User: The target is an SRPBCC family protein from a Chloroflexota bacterium: MGRLVEDIHIHAAAEEVFGRIEATGSYGEWLPRCFREVDGADGAFVATLALPLRAEAVRLEPAEVNAAMLHFRAAEGGEAFDSLTWHLNAEGPREVHLELQAVYTPAGGFPGAIFDMLVLRSYRRQALRDALWRLKYVLEGNTPPSEGDPA

The starting design is a 73-residue minibinder: MSRRRRLRALQRAERLYEAYQRFRRLAQSLKRQGGLSPSEVERIDRLRRRFRDYVDDEYDREYRRYYRYRRAA

Predicted starting complex, target first:
Amino acid sequence: MGRLVEDIHIHAAAEEVFGRIEATGSYGEWLPRCFREVDGADGAFVATLALPLRAEAVRLEPAEVNAAMLHFRAAEGGEAFDSLTWHLNAEGPREVHLELQAVYTPAGGFPGAIFDMLVLRSYRRQALRDALWRLKYVLEGNTPPSEGDPA
Amino acid sequence: MSRRRRLRALQRAERLYEAYQRFRRLAQSLKRQGGLSPSEVERIDRLRRRFRDYVDDEYDREYRRYYRYRRAA
């Protein structure tokens, strides 16, 4: 079982941040391109997470929500995450600490877990970091950097 | 400038951001313990915000440069 936690500071009101992470229908507007075919509705979302040598289905539905937390659990067929959780801590009027936790099970049993540890985990971590930074750009009124789409 | 050089620069900015996060957690812990005067709390918060703004700017700069060079390479 793998676990990744990434965090970021966002210069926005907690209500703005929570509203944005709750709006799964707009995730495709800001998620990094390693999340492909992003589609969200009714608090749930799906995508394909592109990793080196593999693609993993993302299928997440809300399981627990409160003023400071949005917890997703895997729906049937989800591969990339067993769960995904947003935690918000308001540190001032326009000062939010946002944490994103992913829990996942590497495919392929023990050999797959070793491949994840040596290769895939760093790409999963980068995907989460990119997601947080792109979200920060959007919430702070900036345009996220181009990801070098070749056309 | 090479893509490898850009990646190392981004990784350094990333480690600096992680150092800020450790400082943030320490500062919160000290405030919860209640041993600080109001003026000491204010000074710690000013330092935390200055450190935060510095690491945000550094990461933003290196992030934008990395994606530009990654695409070009």

Where does it sit?

Model: Its two helices lie across target strands carrying Asp7, His9, Glu91 and His97, and a helical surface carrying Arg129, Trp133 and Tyr137. All structures and binding outcomes here are computed, not measured.

User: What does Arg24Gln/Arg49His/Asp60Glu do?

Model: Arg24, on the binder's first helix, forms a salt bridge with target Glu91 and a hydrogen bond with His97. On the second helix, Arg49 pairs with target Glu95 and Asp60 hydrogen-bonds to target Tyr137. The variant is predicted to bind far more weakly. It has no reliable modelled placement, so the cause is unclear. The starting design remains the incumbent, the best so far.

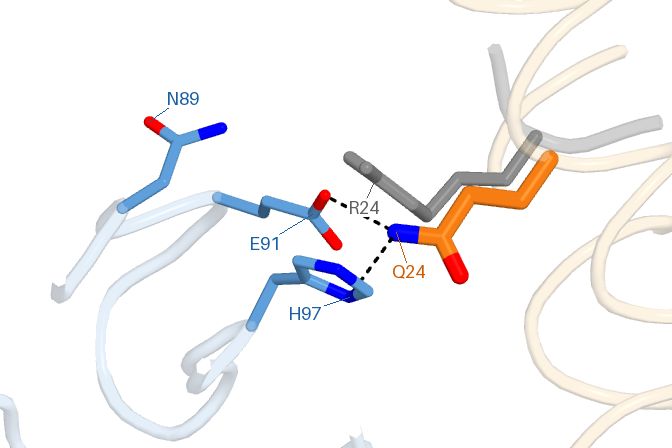
Arg24Gln beside target Glu91 and His97, with the old side chain gray, the new one orange and target residues blue. Dashes in these pictures mark polar contacts in a single prediction; the text counts only contacts that most of the models share.

User: And Tyr59Met/Arg71Glu?

Model: On the second helix, Tyr59 rests against target Trp133, while Arg71 grazes target Gly148. The pair is predicted to stabilize the complex greatly and enters the incumbent. Met59 keeps the tryptophan contact, and Glu71 only brushes target Ser146 and Glu147. These contacts do not explain so large a gain.

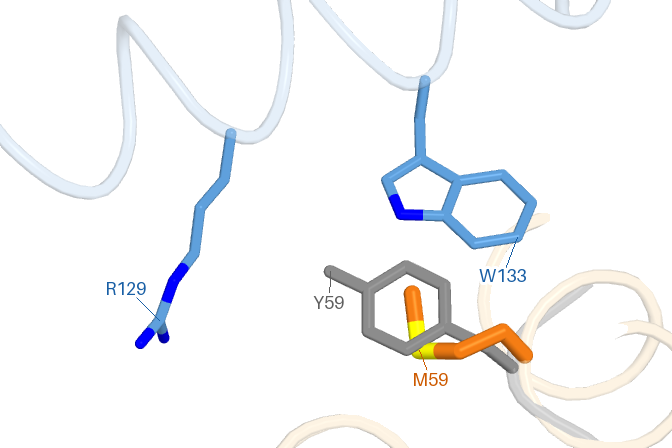
Tyr59Met near target Arg129 and Trp133.

User: What about Glu14Asn/Arg24Tyr/Met59Tyr?

Model: Glu14, on the first helix, pairs with target Arg129, Arg24 contacts target Glu91 and His97, and Met59 lies on target Trp133. This design is predicted to bind better and becomes the incumbent. Asn14 hydrogen-bonds to target Gln126 and Arg129, and Tyr24 leans on target His97. The restored Tyr59 reaches target Gln126, Arg129 and Trp133. The added hydrogen bonds may help, but this trial cannot apportion credit.

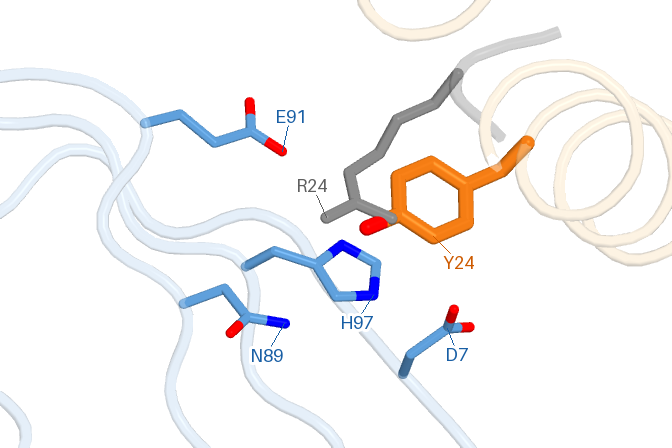
Arg24Tyr near target Glu91 and His97.

User: How does Asp56Lys/Asp60Leu fare?

Model: Both second-helix aspartates touch target Trp133, and Asp60 hydrogen-bonds to target Tyr137. Replacing them is predicted to destabilize the complex severely, so both stay. No dependable bound structure emerges to show why.

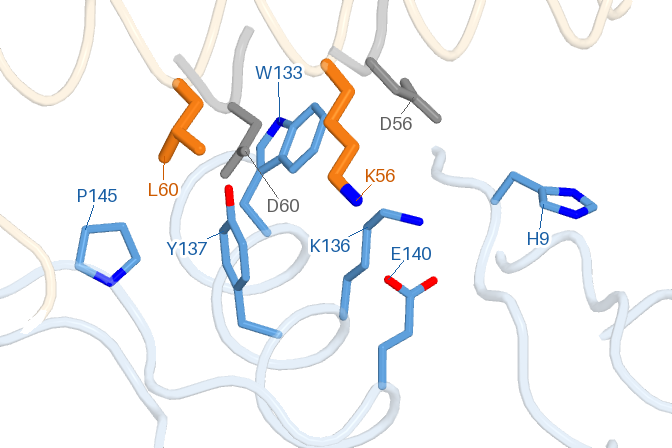
Asp56Lys/Asp60Leu with target Trp133, Lys136 and Tyr137.

User: And Asp60Leu alone?

Model: This removes the carboxylate bonded to target Tyr137 while leaving binder Asp56 in place. The design is predicted to bind far worse and is dropped. Leu60 still touches target Tyr137, but its side chain cannot hydrogen-bond, suggesting that nonpolar contact is a poor substitute here.

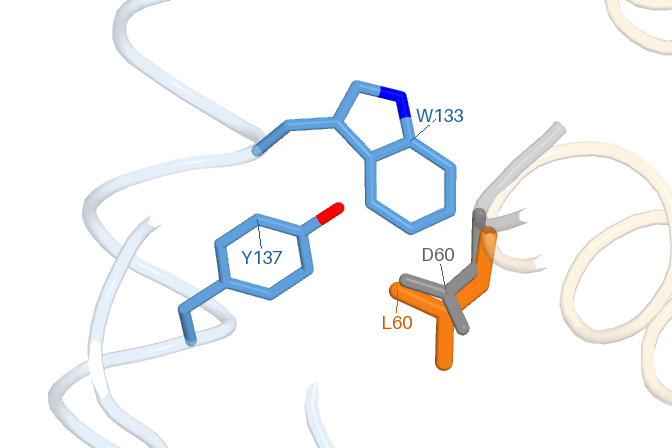
Asp60Leu beside target Trp133 and Tyr137.

User: What happens with Leu10Phe?

Model: Leu10, on the first helix, has no persistent contact with the target. With phenylalanine, the design is predicted to bind more tightly and becomes the incumbent. Phe10 settles against target Gln126, and binder Tyr67 gains packing against target Asp130. The larger ring probably spans a gap that leucine leaves open.

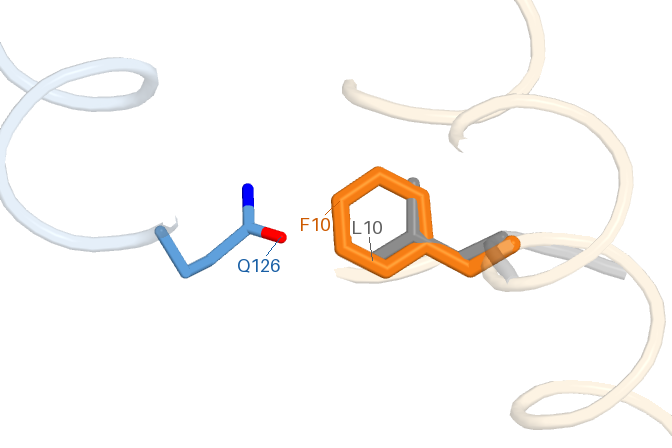
Leu10Phe beside target Gln126.

User: What comes of Gln21Lys/Arg64Gly/Arg70Ile?

Model: First-helix Gln21 hydrogen-bonds to target Glu6 and Asp7. On the second helix, Arg64 lies against target Tyr137 and Arg70 skims target Glu147. The combination is predicted to bind much more weakly and is discarded. Its placement is uncertain, though glycine may both remove packing and loosen the helix.

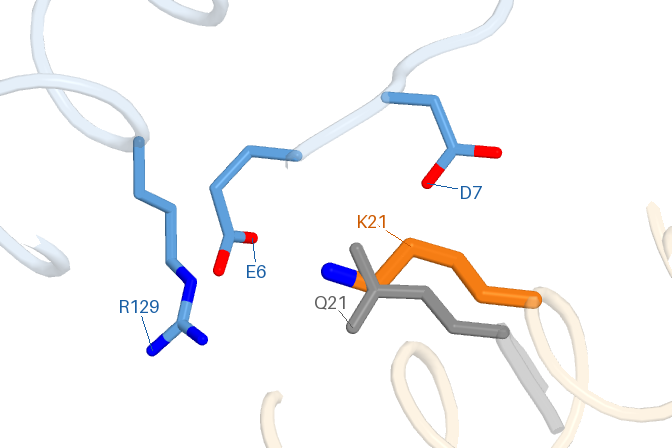
Gln21Lys near target Glu6, Asp7 and Arg129.

User: How about Tyr63Phe?

Model: Tyr63, on the second helix, nestles among target Asp130, Trp133, Tyr137 and Pro145. Predicted binding is essentially unchanged, and the incumbent keeps tyrosine. Phe63 has the same neighbors, so the hydroxyl appears dispensable.

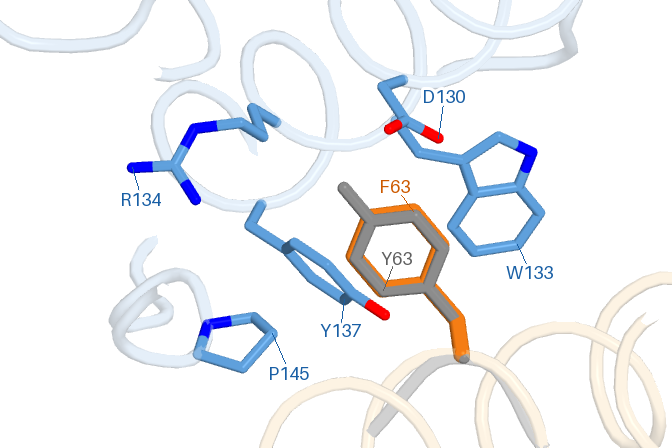
Tyr63Phe among target Asp130, Trp133, Tyr137 and Pro145.

User: What does Asn14Thr/Asp60Lys do?

Model: Asn14 hydrogen-bonds to target Gln126 and Arg129, and Asp60 to target Tyr137. These mutations are predicted to destabilize the complex strongly and are not kept. Thr14 scarcely reaches target Arg129, and binder Phe10 and Tyr59 lose their hold on target Gln126. Lys60 gains a salt bridge with target Glu140, apparently too little to compensate. Either mutation could be responsible.

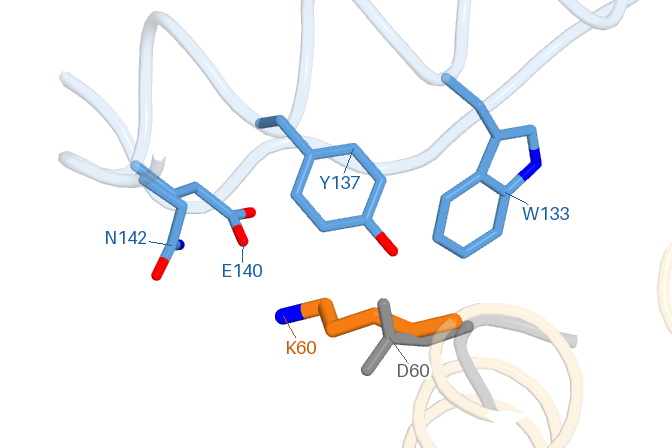
Asp60Lys near target Trp133, Tyr137 and Glu140.

User: And Arg52Ser?

Model: From the second helix, Arg52 hydrogen-bonds to target His9 and pairs with target Glu91. The serine variant is predicted to bind worse, so arginine stays. Ser52 makes only glancing contact with that histidine and is probably too short to link the two strand residues, besides lacking the charge for a salt bridge.

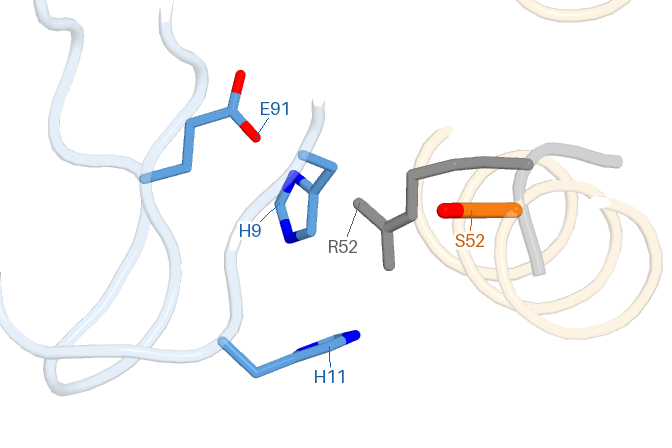
Arg52Ser with target His9, His11 and Glu91.

User: What about Phe10Tyr/Tyr17Arg/Tyr59Glu?

Model: Phe10 touches target Gln126. First-helix Tyr17 and second-helix Tyr59 both press against target Arg129 and Trp133, and Tyr17 also hydrogen-bonds to that tryptophan and the target's Asp7 backbone. The result is predicted to bind more weakly, and the incumbent stands. Tyr10 keeps its contact. Arg17 pairs with target Asp7 but sits near the like charge of target Arg129, which pairs with binder Glu59. The new salt bridges seemingly do not repay the loss of two rings, although no mutation is isolated.

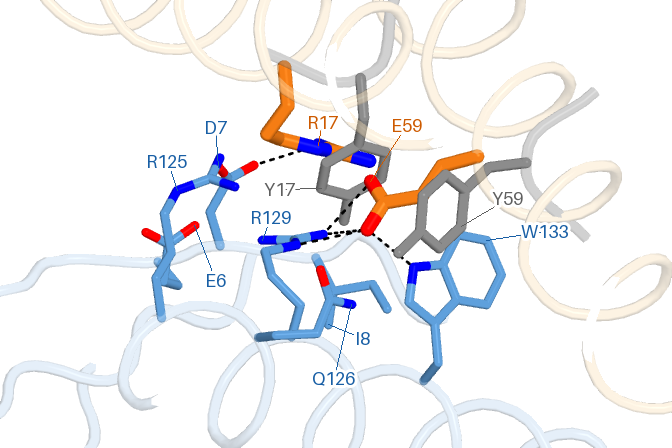
Tyr17Arg/Tyr59Glu near target Asp7, Arg129 and Trp133.

User: How does Asp56Met/Asp60Leu turn out?

Model: Both aspartates lie against target Trp133, with Asp60 bonded to target Tyr137. The variant is predicted to bind far worse and is set aside. Met56 contacts target Ile8 and Trp133, and Leu60 contacts target Trp133 and Tyr137. Extra hydrophobic contact apparently cannot replace the hydrogen bond, in keeping with Asp60Leu alone.

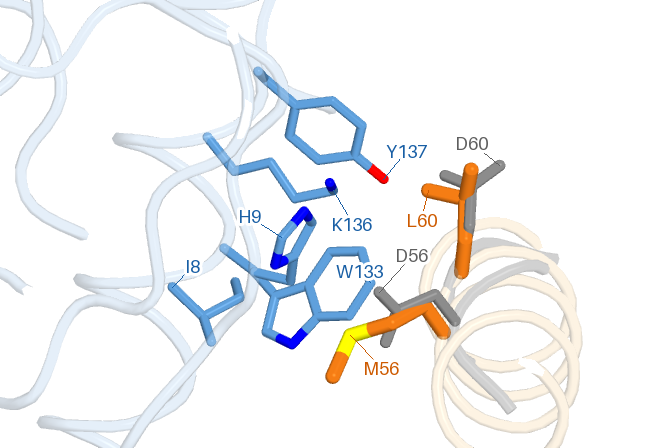
Asp56Met/Asp60Leu with target Ile8, Trp133 and Tyr137.

User: What is the effect of Tyr24Glu?

Model: Tyr24 rests on target His97. Glutamate is predicted to destabilize the complex sharply and is rejected. The ring contact disappears, and Glu24 lies close to target Glu91, where the negative charges probably repel.

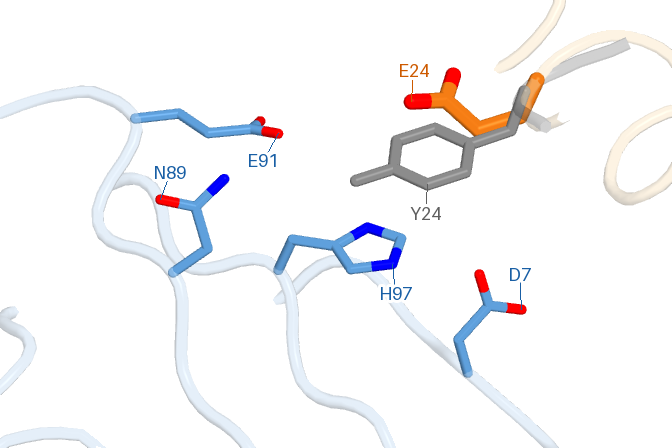
Tyr24Glu near target Glu91 and His97.

User: And Tyr24His?

Model: The starting point is again tyrosine against target His97. This variant is predicted to bind about equally well, leaving the incumbent in place. His24 preserves the contact, which suggests that a smaller aromatic ring suffices.

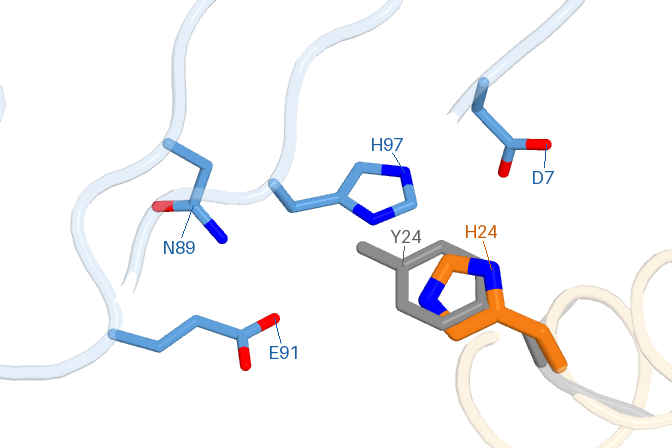
Tyr24His near target Glu91 and His97.

User: What about Phe10Leu/Tyr17Trp/Tyr24His?

Model: Phe10 meets target Gln126, Tyr17 hydrogen-bonds to target Asp7 and Trp133, and Tyr24 meets target His97. The design is predicted to bind worse and is not carried forward. Leu10 loses its contact, while His24 keeps its own. Trp17 fits against target Ile8, Arg129 and Trp133 without tyrosine's hydrogen bonds. Given the earlier single mutations, Phe10Leu probably contributes, leaving the effect of Tyr17Trp uncertain.

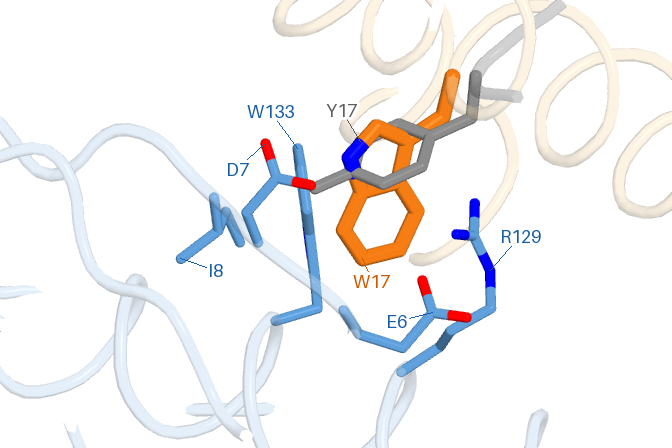
Tyr17Trp among target Asp7, Ile8, Arg129 and Trp133.

User: How does Asp56Glu/Tyr63Leu compare?

Model: Asp56 touches target Trp133, and Tyr63 touches target Asp130, Trp133, Tyr137 and Pro145. The complex is predicted to be about as stable as before, so the incumbent remains. Glu56 adds a salt bridge with target Lys136, while Leu63 retains only the two aromatic partners. A gain may offset a loss, or both mutations may be neutral.

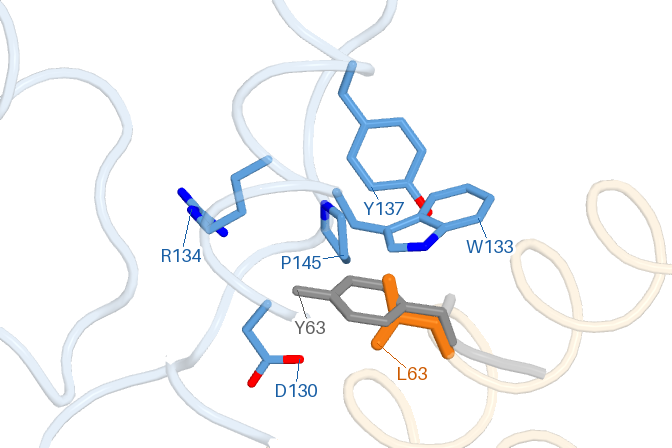
Tyr63Leu among target Asp130, Trp133, Tyr137 and Pro145.

User: And Tyr24Arg?

Model: This swaps the ring against target His97 for the starting residue. The reversion is predicted to bind far more weakly, so tyrosine stays. Arg24 regains its salt bridge with target Glu91 and hydrogen bond with His97, yet binder Tyr17 and Gln21 lose hydrogen bonds to target Trp133 and Glu6, respectively. A ring may seat the first helix better, which suggests that Arg24Tyr contributes to the earlier three-mutation gain.

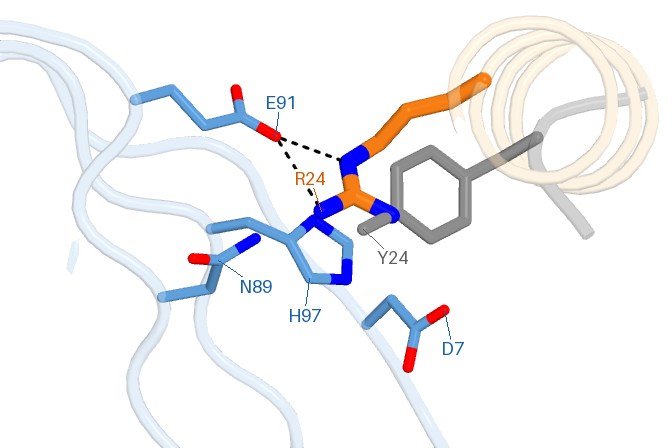
Tyr24Arg near target Glu91 and His97.

User: Which design is best overall?

Model: The incumbent, carrying Leu10Phe/Glu14Asn/Arg24Tyr/Arg71Glu, is predicted to bind far better than the start, with a confidently modelled interface. Its sequence is: MSRRRRLRAFQRANRLYEAYQRFYRLAQSLKRQGGLSPSEVERIDRLRRRFRDYVDDEYDREYRRYYRYREAA

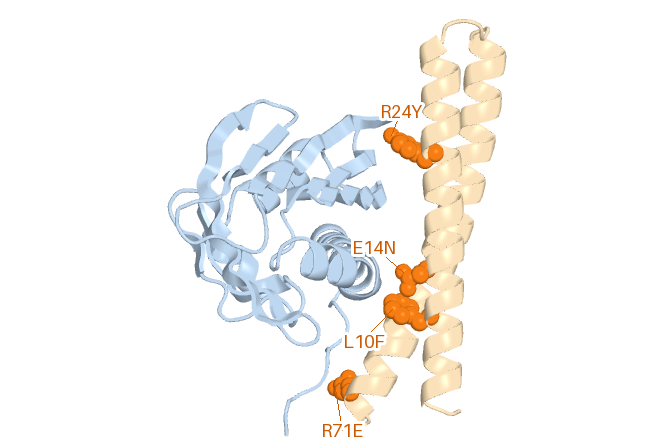
The final complex, with the target pale blue, the binder pale orange and side chains that differ from the start as orange spheres.

User: What does this target want from a binder?

Model: The predictions favor aromatic packing supported by hydrogen bonds. Binder Tyr17, Tyr59 and Tyr63 surround target Trp133. Position 63 accepts phenylalanine, and also leucine when paired with Asp56Glu, while methionine appears workable at 59. Single mutations give the clearest preferences: phenylalanine at 10 against target Gln126, tyrosine or histidine at 24 against target His97, arginine at 52 reaching target His9 and Glu91, and aspartate at 60 bonded to target Tyr137. Binder Asn14 and Glu71 belong to favorable combinations, but their separate worth is unknown.

The predictions disfavor glutamate or arginine at 24, shortening 52 to serine, and replacing Asp60, although only leucine is tested there alone. They also discourage trading rings for charged side chains at the interface, since a design can gain salt bridges and still be predicted to bind worse.